A tyrosine, whose ring offers a packing surface and whose hydroxyl can hydrogen bond, sits on a strand among aspartate-bearing loops in the target, the P/Homo B domain of leupeptin-inactivating enzyme 1 from Streptomyces exfoliatus.

Target sequence: VPPGQSFENTADVNVPDSPAAAVSSPITVSGVTGNAPATTKVDVNIVHTYRGDLVVDLVAPDGTVYNLHNRSGGSADNLVQTYTVNASSEVANGVWNLRVKDTAAQDVGYINSWKITF

Starting design, a helical minibinder of 94 residues: SLRRLKRRVRRLLRRALAEYRRAVAEAGGPASARSEAFLRNIAGPMIRKLELLHRRGASERALERQFEMGRERMRAALGVLIRRRLRRIRAAQQ

Here is the predicted structure of the unmutated complex.
């Protein structure tokens, strides 16, 4: 049984304060046969002063949106979390995006890194 | 040059922590370990990303730009953390 394949983006992407548009961090996936598995893992590392204001989505190559985080956690700092996503309807190869929006003013952050594993 | 930039990151962190502590003390309340940990969590990745870029052959100018991005983040975070802490101190005094 082959090990899962992982792809990572370690580039910083600033998350602008509200009301700015969402920002995206792309990962180009190649070399994976067929669809993503039902057990797709997404590791997220976002530095932020108020994670309860964040909405974080995984956007598949065809534009399908999988919400990972929807304004939970209140005033806690940072979002460092692993999510399991059933993305089995998606062709794995292509550009996946982590999309992050800060929905309220006054707090700052950036995408530190993220990783998708099949 | 990488070593010099890493020393500058450490100095930046020390100055940010000192400024945070002074502002909070002037308001009559205790510093927050959580806020100080947040500042350290900006500095750590700064160092790791400078190291990564250096290993990949980035120019001195590219390293400097990466450092400046982190400095701006540290300054912005410092302002938010001070404001947040002062609000909590004042609320506790009610």
């Amino acid at each position: 049984v082959p090990p899962g394949q992982s792809f990572e983006n370690t580039a910083d992407v600033n998350v602008p304060d509200s009301p700015a548009a969402a920002v995206s961090s792309p990962i180009t996936v190649s070399g994976v046969t067929g669809n993503a598995p039902a057990t797709t893992k997404v590791d997220v590392n976002i530095v932020h002063t108020y994670r309860g204001d964040l909405v974080v989505d995984l956007v598949a190559p065809d534009g399908t949106v999988y919400n990972l985080h929807n304004r939970s956690g209140g005033s806690a700092d940072n979002l460092v979390q692993t999510y399991t996503v059933n993305a089995s309807s998606e062709v794995a190869n292509g550009v996946w995006n982590l999309r992050v929006k800060d929905t309220a003013a006054q707090d700052v952050g950036y995408i530190n890194s993220w990783k998708i594993t099949f | 040059s990488l070593r010099r930039l890493k020393r500058r990151v450490r100095r930046l962190l020390r100055r940010a922590l000192a400024e945070y502590r002074r502002a909070v003390a002037e308001a009559g309340g205790p510093a927050s370990a959580r806020s100080e940990a947040f500042l350290r969590n900006i500095a750590g990745p700064m160092i790791r990303k400078l190291e990564l870029l250096h290993r990949r052959g980035a120019s001195e100018r590219a390293l400097e730009r990466q450092f400046e991005m982190g400095r701006e983040r540290m300054r912005a975070a410092l302002g938010v953390l001070i404001r947040r802490r002062l609000r909590r101190i004042r609320a506790a005094q009610q």

Every structure and every effect on binding here is computed, not measured. Substitutions are made in the binder's parent sequence, meaning the best design so far.

The first mutant changes A to E at position 76, V to A at position 80 and Q to R at position 93, all in helix 3. The starting design has no reliable placement on the target, so its contacts are unknown. The mutant is predicted to underperform the parent sequence, and it too lacks a reliable placement.

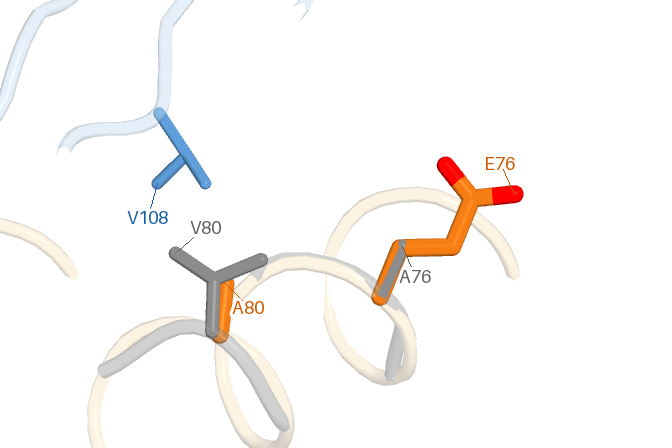
A to E at position 76 and V to A at position 80 near target V108, with the parent overlaid on the mutant's pose (old side chains gray, new orange, target blue). In every panel, a dashed line is a polar contact in that particular model; the text counts only contacts that most of the models share.

Next come I to Y at position 42 in helix 2, and R to K at position 73 and A to L at position 77 in helix 3. Here the substitutions lower predicted binding. The pose stays too uncertain to say why.

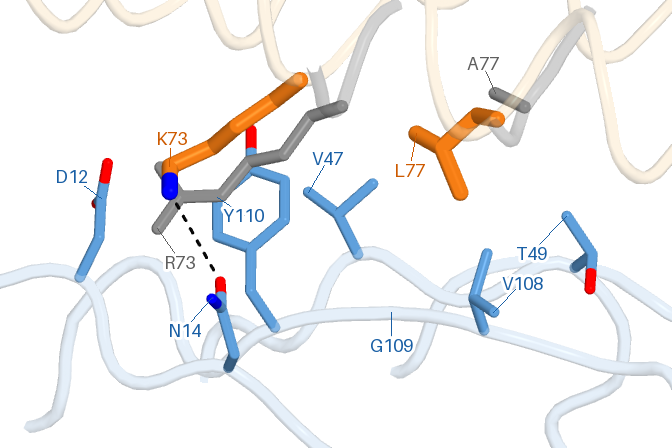
R to K at position 73 and A to L at position 77, with target D12, V47 and Y110.

With Q to Y at position 66, M to Q at position 69 and G to P at position 70, modelled binding appears diminished. No dependable pose emerges, though proline may disrupt helix 3, which holds all three.

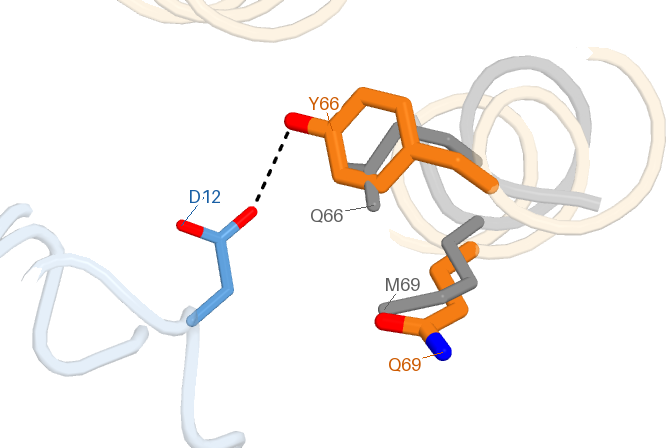
Q to Y at position 66 and M to Q at position 69, with target D12.

Another mutant combines I to F at position 42, Q to K at position 66 and E to R at position 72. Versus the parent sequence, it is predicted to bind about equally well. Its contacts are unresolved, and it is not kept.

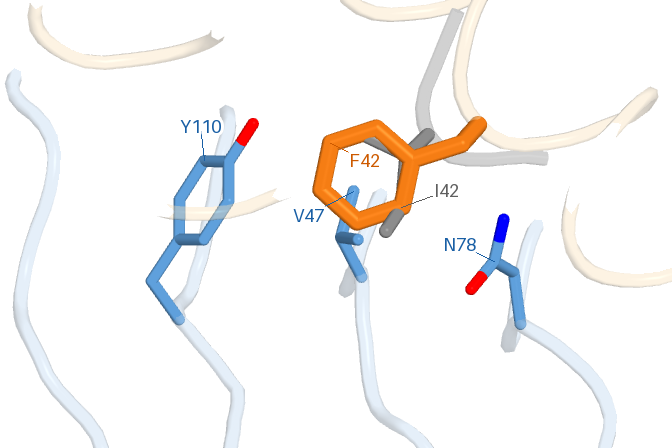
I to F at position 42, parent overlaid on the mutant's pose, with target V47, N78 and Y110.

Given R to S at position 34 and F to Y at position 38 in helix 2, plus R to K at position 84 in helix 3, the binder is expected to underperform the parent sequence. Its placement remains doubtful.

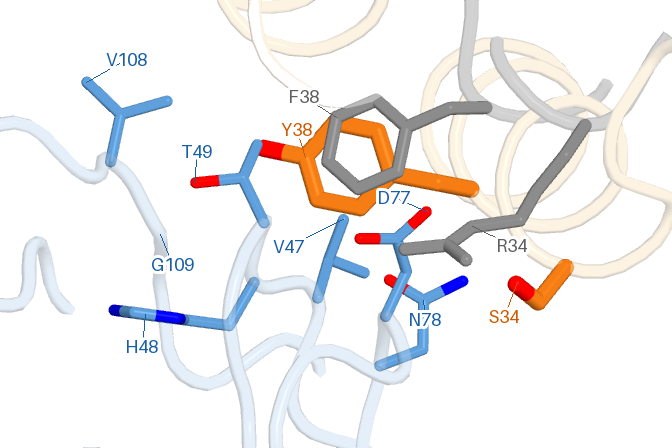
R to S at position 34 and F to Y at position 38, with target V47, H48 and D77.

P to Q at position 45 and K to G at position 49, both in helix 2, accompany R to L at position 73. Together they lower computed binding. Glycine may loosen the helix, but there is no trustworthy pose to consult.

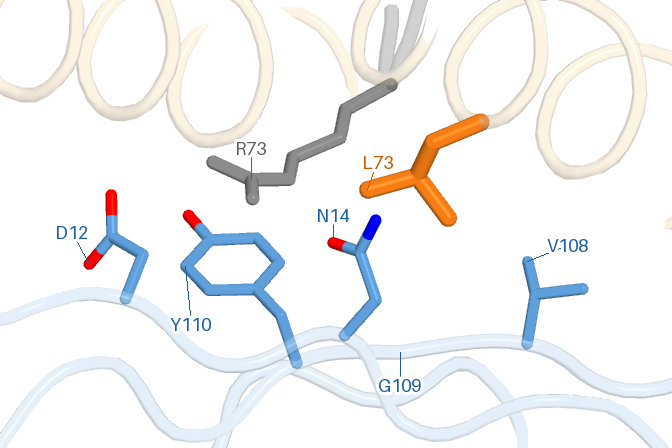
R to L at position 73, with target D12, N14 and Y110.

In the presence of R to K at position 34, K to H at position 49 and M to N at position 69, predicted binding appears weaker. Again no contacts can be assigned.

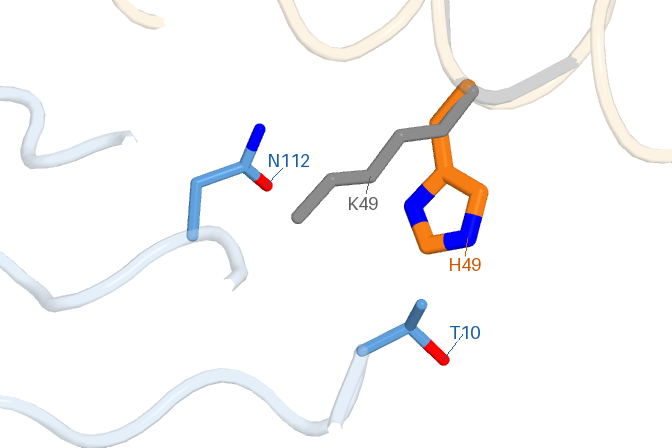
K to H at position 49, parent overlaid on the mutant's pose, with target T10 and N112.

R to P at position 34, R to E at position 61 and R to E at position 83 reduce the binder's positive charge. This mutant is modelled to bind worse than the parent sequence. The shift may suit an acidic site poorly, although the pose is uncertain.

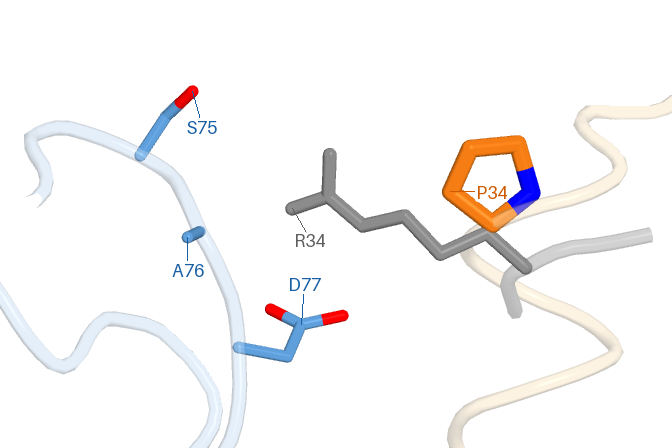
R to P at position 34, with target S75, A76 and D77.

Carrying I to W at position 42, P to M at position 45 and A to D at position 77, the binder falls short of the parent sequence in the prediction. No clear interface explains this.

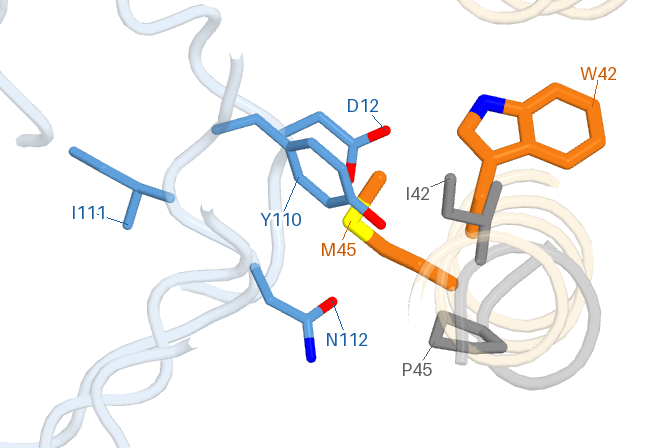
I to W at position 42 and P to M at position 45, with target D12, Y110 and N112.

The next mutant has I to F at position 42, R to E at position 61 and G to Q at position 70. Here the substitutions raise predicted binding, and all three enter the parent sequence. The binder now has a credible pose: F42 rests against target V47 and the strand tyrosine, Y110, while Q70 hydrogen bonds to Y110 and E61 makes no lasting contact. Engaging the tyrosine from two helices plausibly helps, but no substitution is isolated, and F42 brought no gain in its earlier combination.

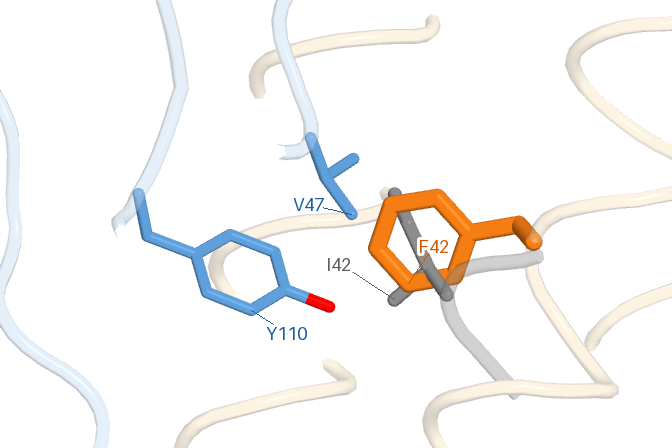
I to F at position 42, with target V47 and Y110.

F to K at position 38, F to L at position 42 and R to D at position 87 follow. In the parent sequence, F38 nestles among target V47, H48, T49, D77 and N78, F42 covers V47 and Y110, and R87 grazes Q106. Modelled binding appears diminished. The pose becomes unreliable, perhaps because both aromatic rings are gone.

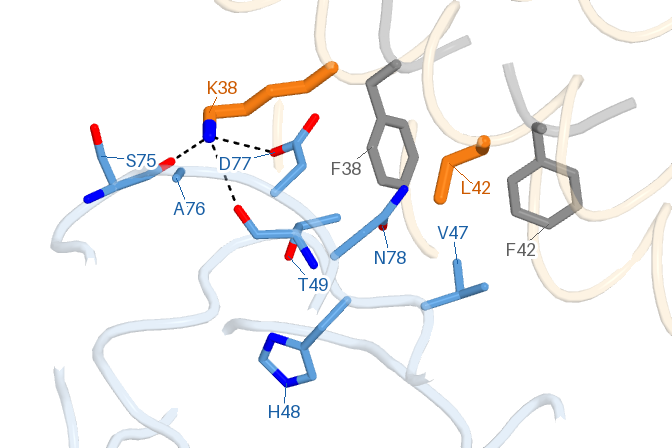
F to K at position 38 and F to L at position 42, with target V47, H48 and T49.

R to P at position 34, K to R at position 49 and Q to E at position 66 alter polar contacts. R34 holds target S75 and D77, K49 reaches T10, D12 and N112, and Q66 hydrogen bonds to D12. Versus the parent sequence, the mutant is predicted to bind worse. It has no dependable placement; proline cannot replace the salt bridge to D77, and glutamate may repel D12.

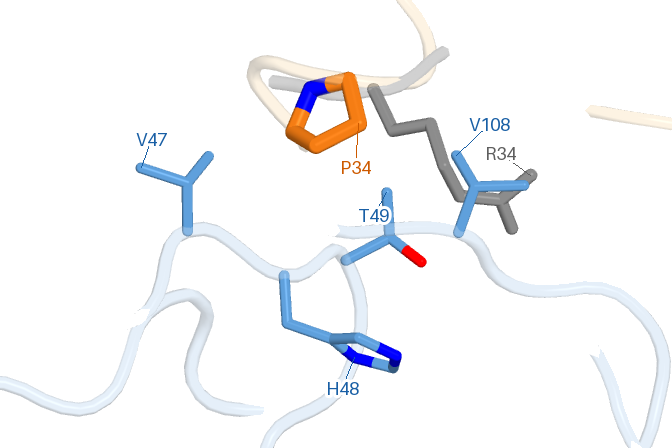
R to P at position 34, parent overlaid on the mutant's pose, with target V47, H48 and T49.

R to T at position 73 replaces an arginine that lies against target D12 and Y110, forms a salt bridge with D12 and hydrogen bonds to N14. The binder is expected to underperform the parent sequence. This substitution alone leaves the pose uncertain, probably because threonine has neither the reach nor the charge for those contacts.

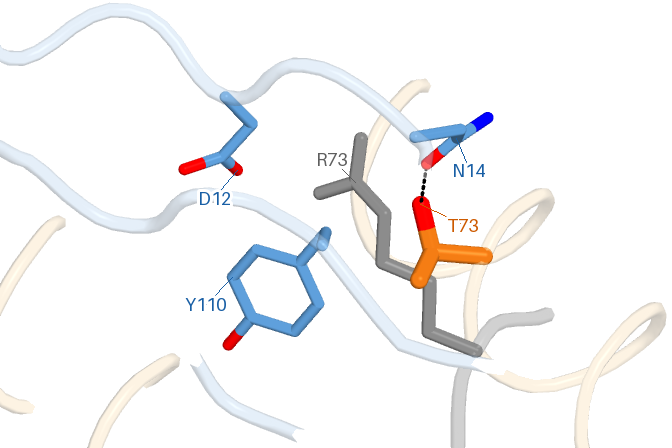
R to T at position 73, with target D12, N14 and Y110.

Q to Y at position 66 exchanges a hydrogen-bond partner of target D12. Here predicted binding holds roughly steady, and the parent sequence keeps Q66. Y66 retains the bond and also leans on D12. Elsewhere, R34 trades its bonds to target S75 and D77 for packing against the same loop, and F42 loses V47, so gains and losses may cancel.

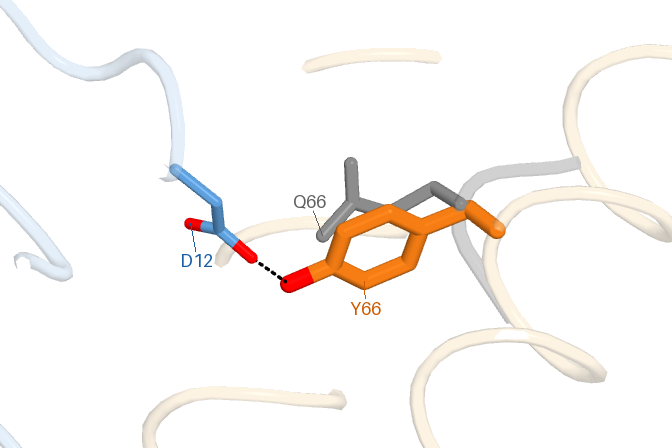
Q to Y at position 66, with target D12.

Another mutant joins P to K at position 45, Q to R at position 66 and R to N at position 84. P45 skims target Y110 and N112, Q66 bonds to D12, and R84 bonds to the T49 backbone and pairs with D107. In their presence, computed binding appears reduced. The pose is no longer clear, and losing the D107 salt bridge is one possible cause.

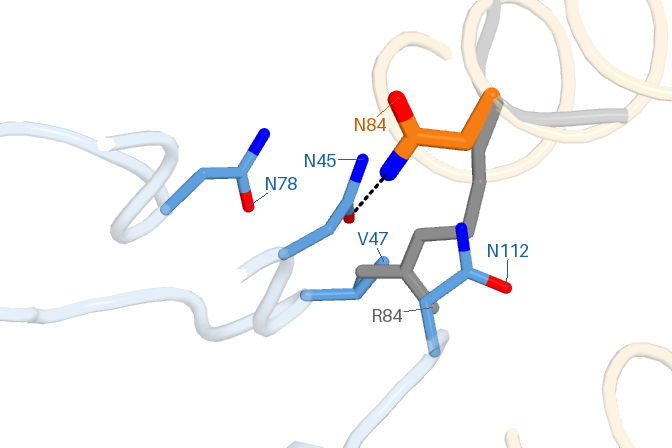
R to N at position 84, parent overlaid on the mutant's pose, with target V47, N78 and N112.

P to I at position 45 changes only the helix 2 proline that skims target Y110 and N112. Versus the parent sequence, this mutant is predicted to bind far better, and it takes over as parent. I45 merely brushes target V47, Y110 and N112, so contacts do not explain the size of the gain. Removing proline may steady the helix carrying F38, F42 and K49. Q, M and K also removed it, but their accompanying substitutions could have masked any benefit.

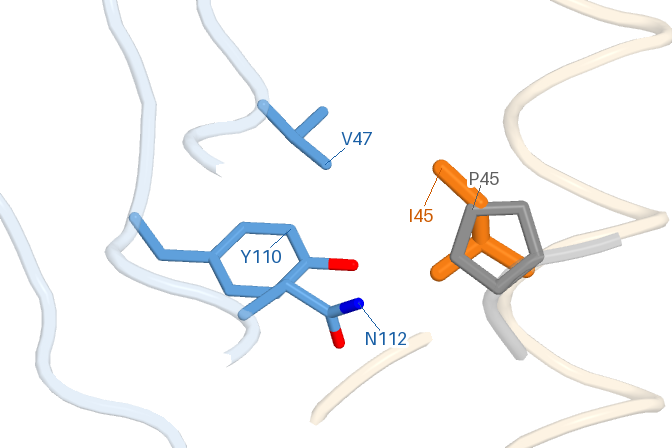
P to I at position 45, with target V47, Y110 and N112.

Next are R to K at position 34, I to V at position 45 and Q to N at position 70. In this parent sequence, R34 only grazes target S75, A76 and D77, I45 makes its light contacts, and Q70 packs and bonds with Y110. The binder is predicted to slightly outperform the parent sequence, and all three are kept. K34 hydrogen bonds to the backbone and side chain of target S75, V45 settles against V47, and N70 scarcely reaches D12 and Y110. The helix 2 gains may just outweigh the lost bond to Y110.

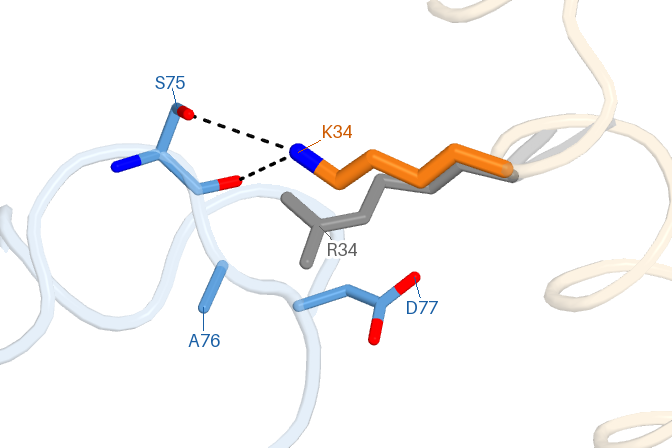
R to K at position 34, with target S75, A76 and D77.

A to R at position 18 in helix 1 comes with K to R at position 49 and A to D at position 76. Binder A18 has no stable contact, K49 engages target T10, D12 and N112, and binder A76 sits against V108. Here the substitutions lower predicted binding sharply. R18 makes no lasting contact either, R49 keeps the salt bridge and backbone bonds but loses the N112 side-chain bond, and D76 hardly meets V108. Also lost are the salt bridge from R56 to target E8, the K34 bond to the S75 backbone and the packing of R73 on D12. A carboxylate facing valine and a bulkier residue at 49 are both plausible causes.

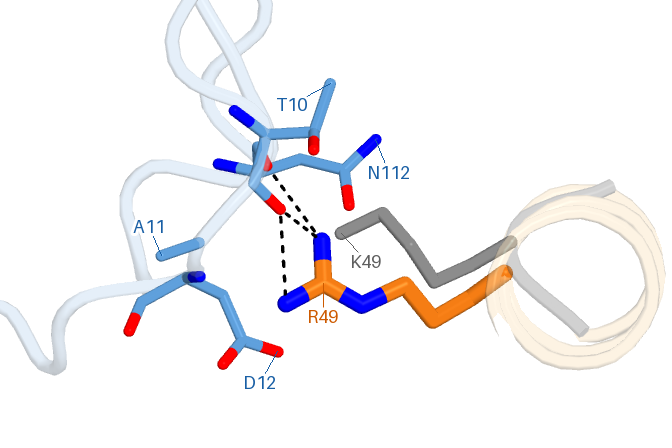
K to R at position 49, with target T10, D12 and N112.

The best design overall carries K34, F42, V45, E61 and N70. It is predicted to bind far better than the start, with moderate confidence in its interface.

Final sequence: SLRRLKRRVRRLLRRALAEYRRAVAEAGGPASAKSEAFLRNFAGVMIRKLELLHRRGASEEALERQFEMNRERMRAALGVLIRRRLRRIRAAQQ

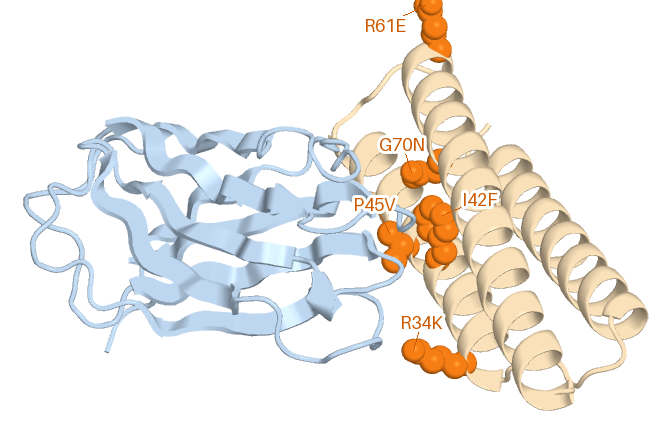
The final complex, with the target pale blue, the binder pale orange and side chains that differ from the start as orange spheres.

The predictions favor a nonpolar center presented by two helices. In helix 2, that means F38 against target V47 through T49, F42 against V47 and Y110, and a branched aliphatic residue, I or V, at 45. In helix 3, the binder's compact A76 and V80 cover target V108.

Around that center, they favor long, positively charged side chains facing the target's acids: K49 and R73 at D12, R56 at E8 and R84 at D107. Binder K34 adds hydrogen bonds to target S75, and either Q or Y at 66 supplies one to D12. The clearest things to avoid, each isolated by a single substitution, are proline at 45 and shortening R73 to threonine. On the weaker evidence of combined substitutions, the predictions also disfavor removing the two phenylalanines, replacing K49 or R84, and placing an acidic residue at 66 or 76.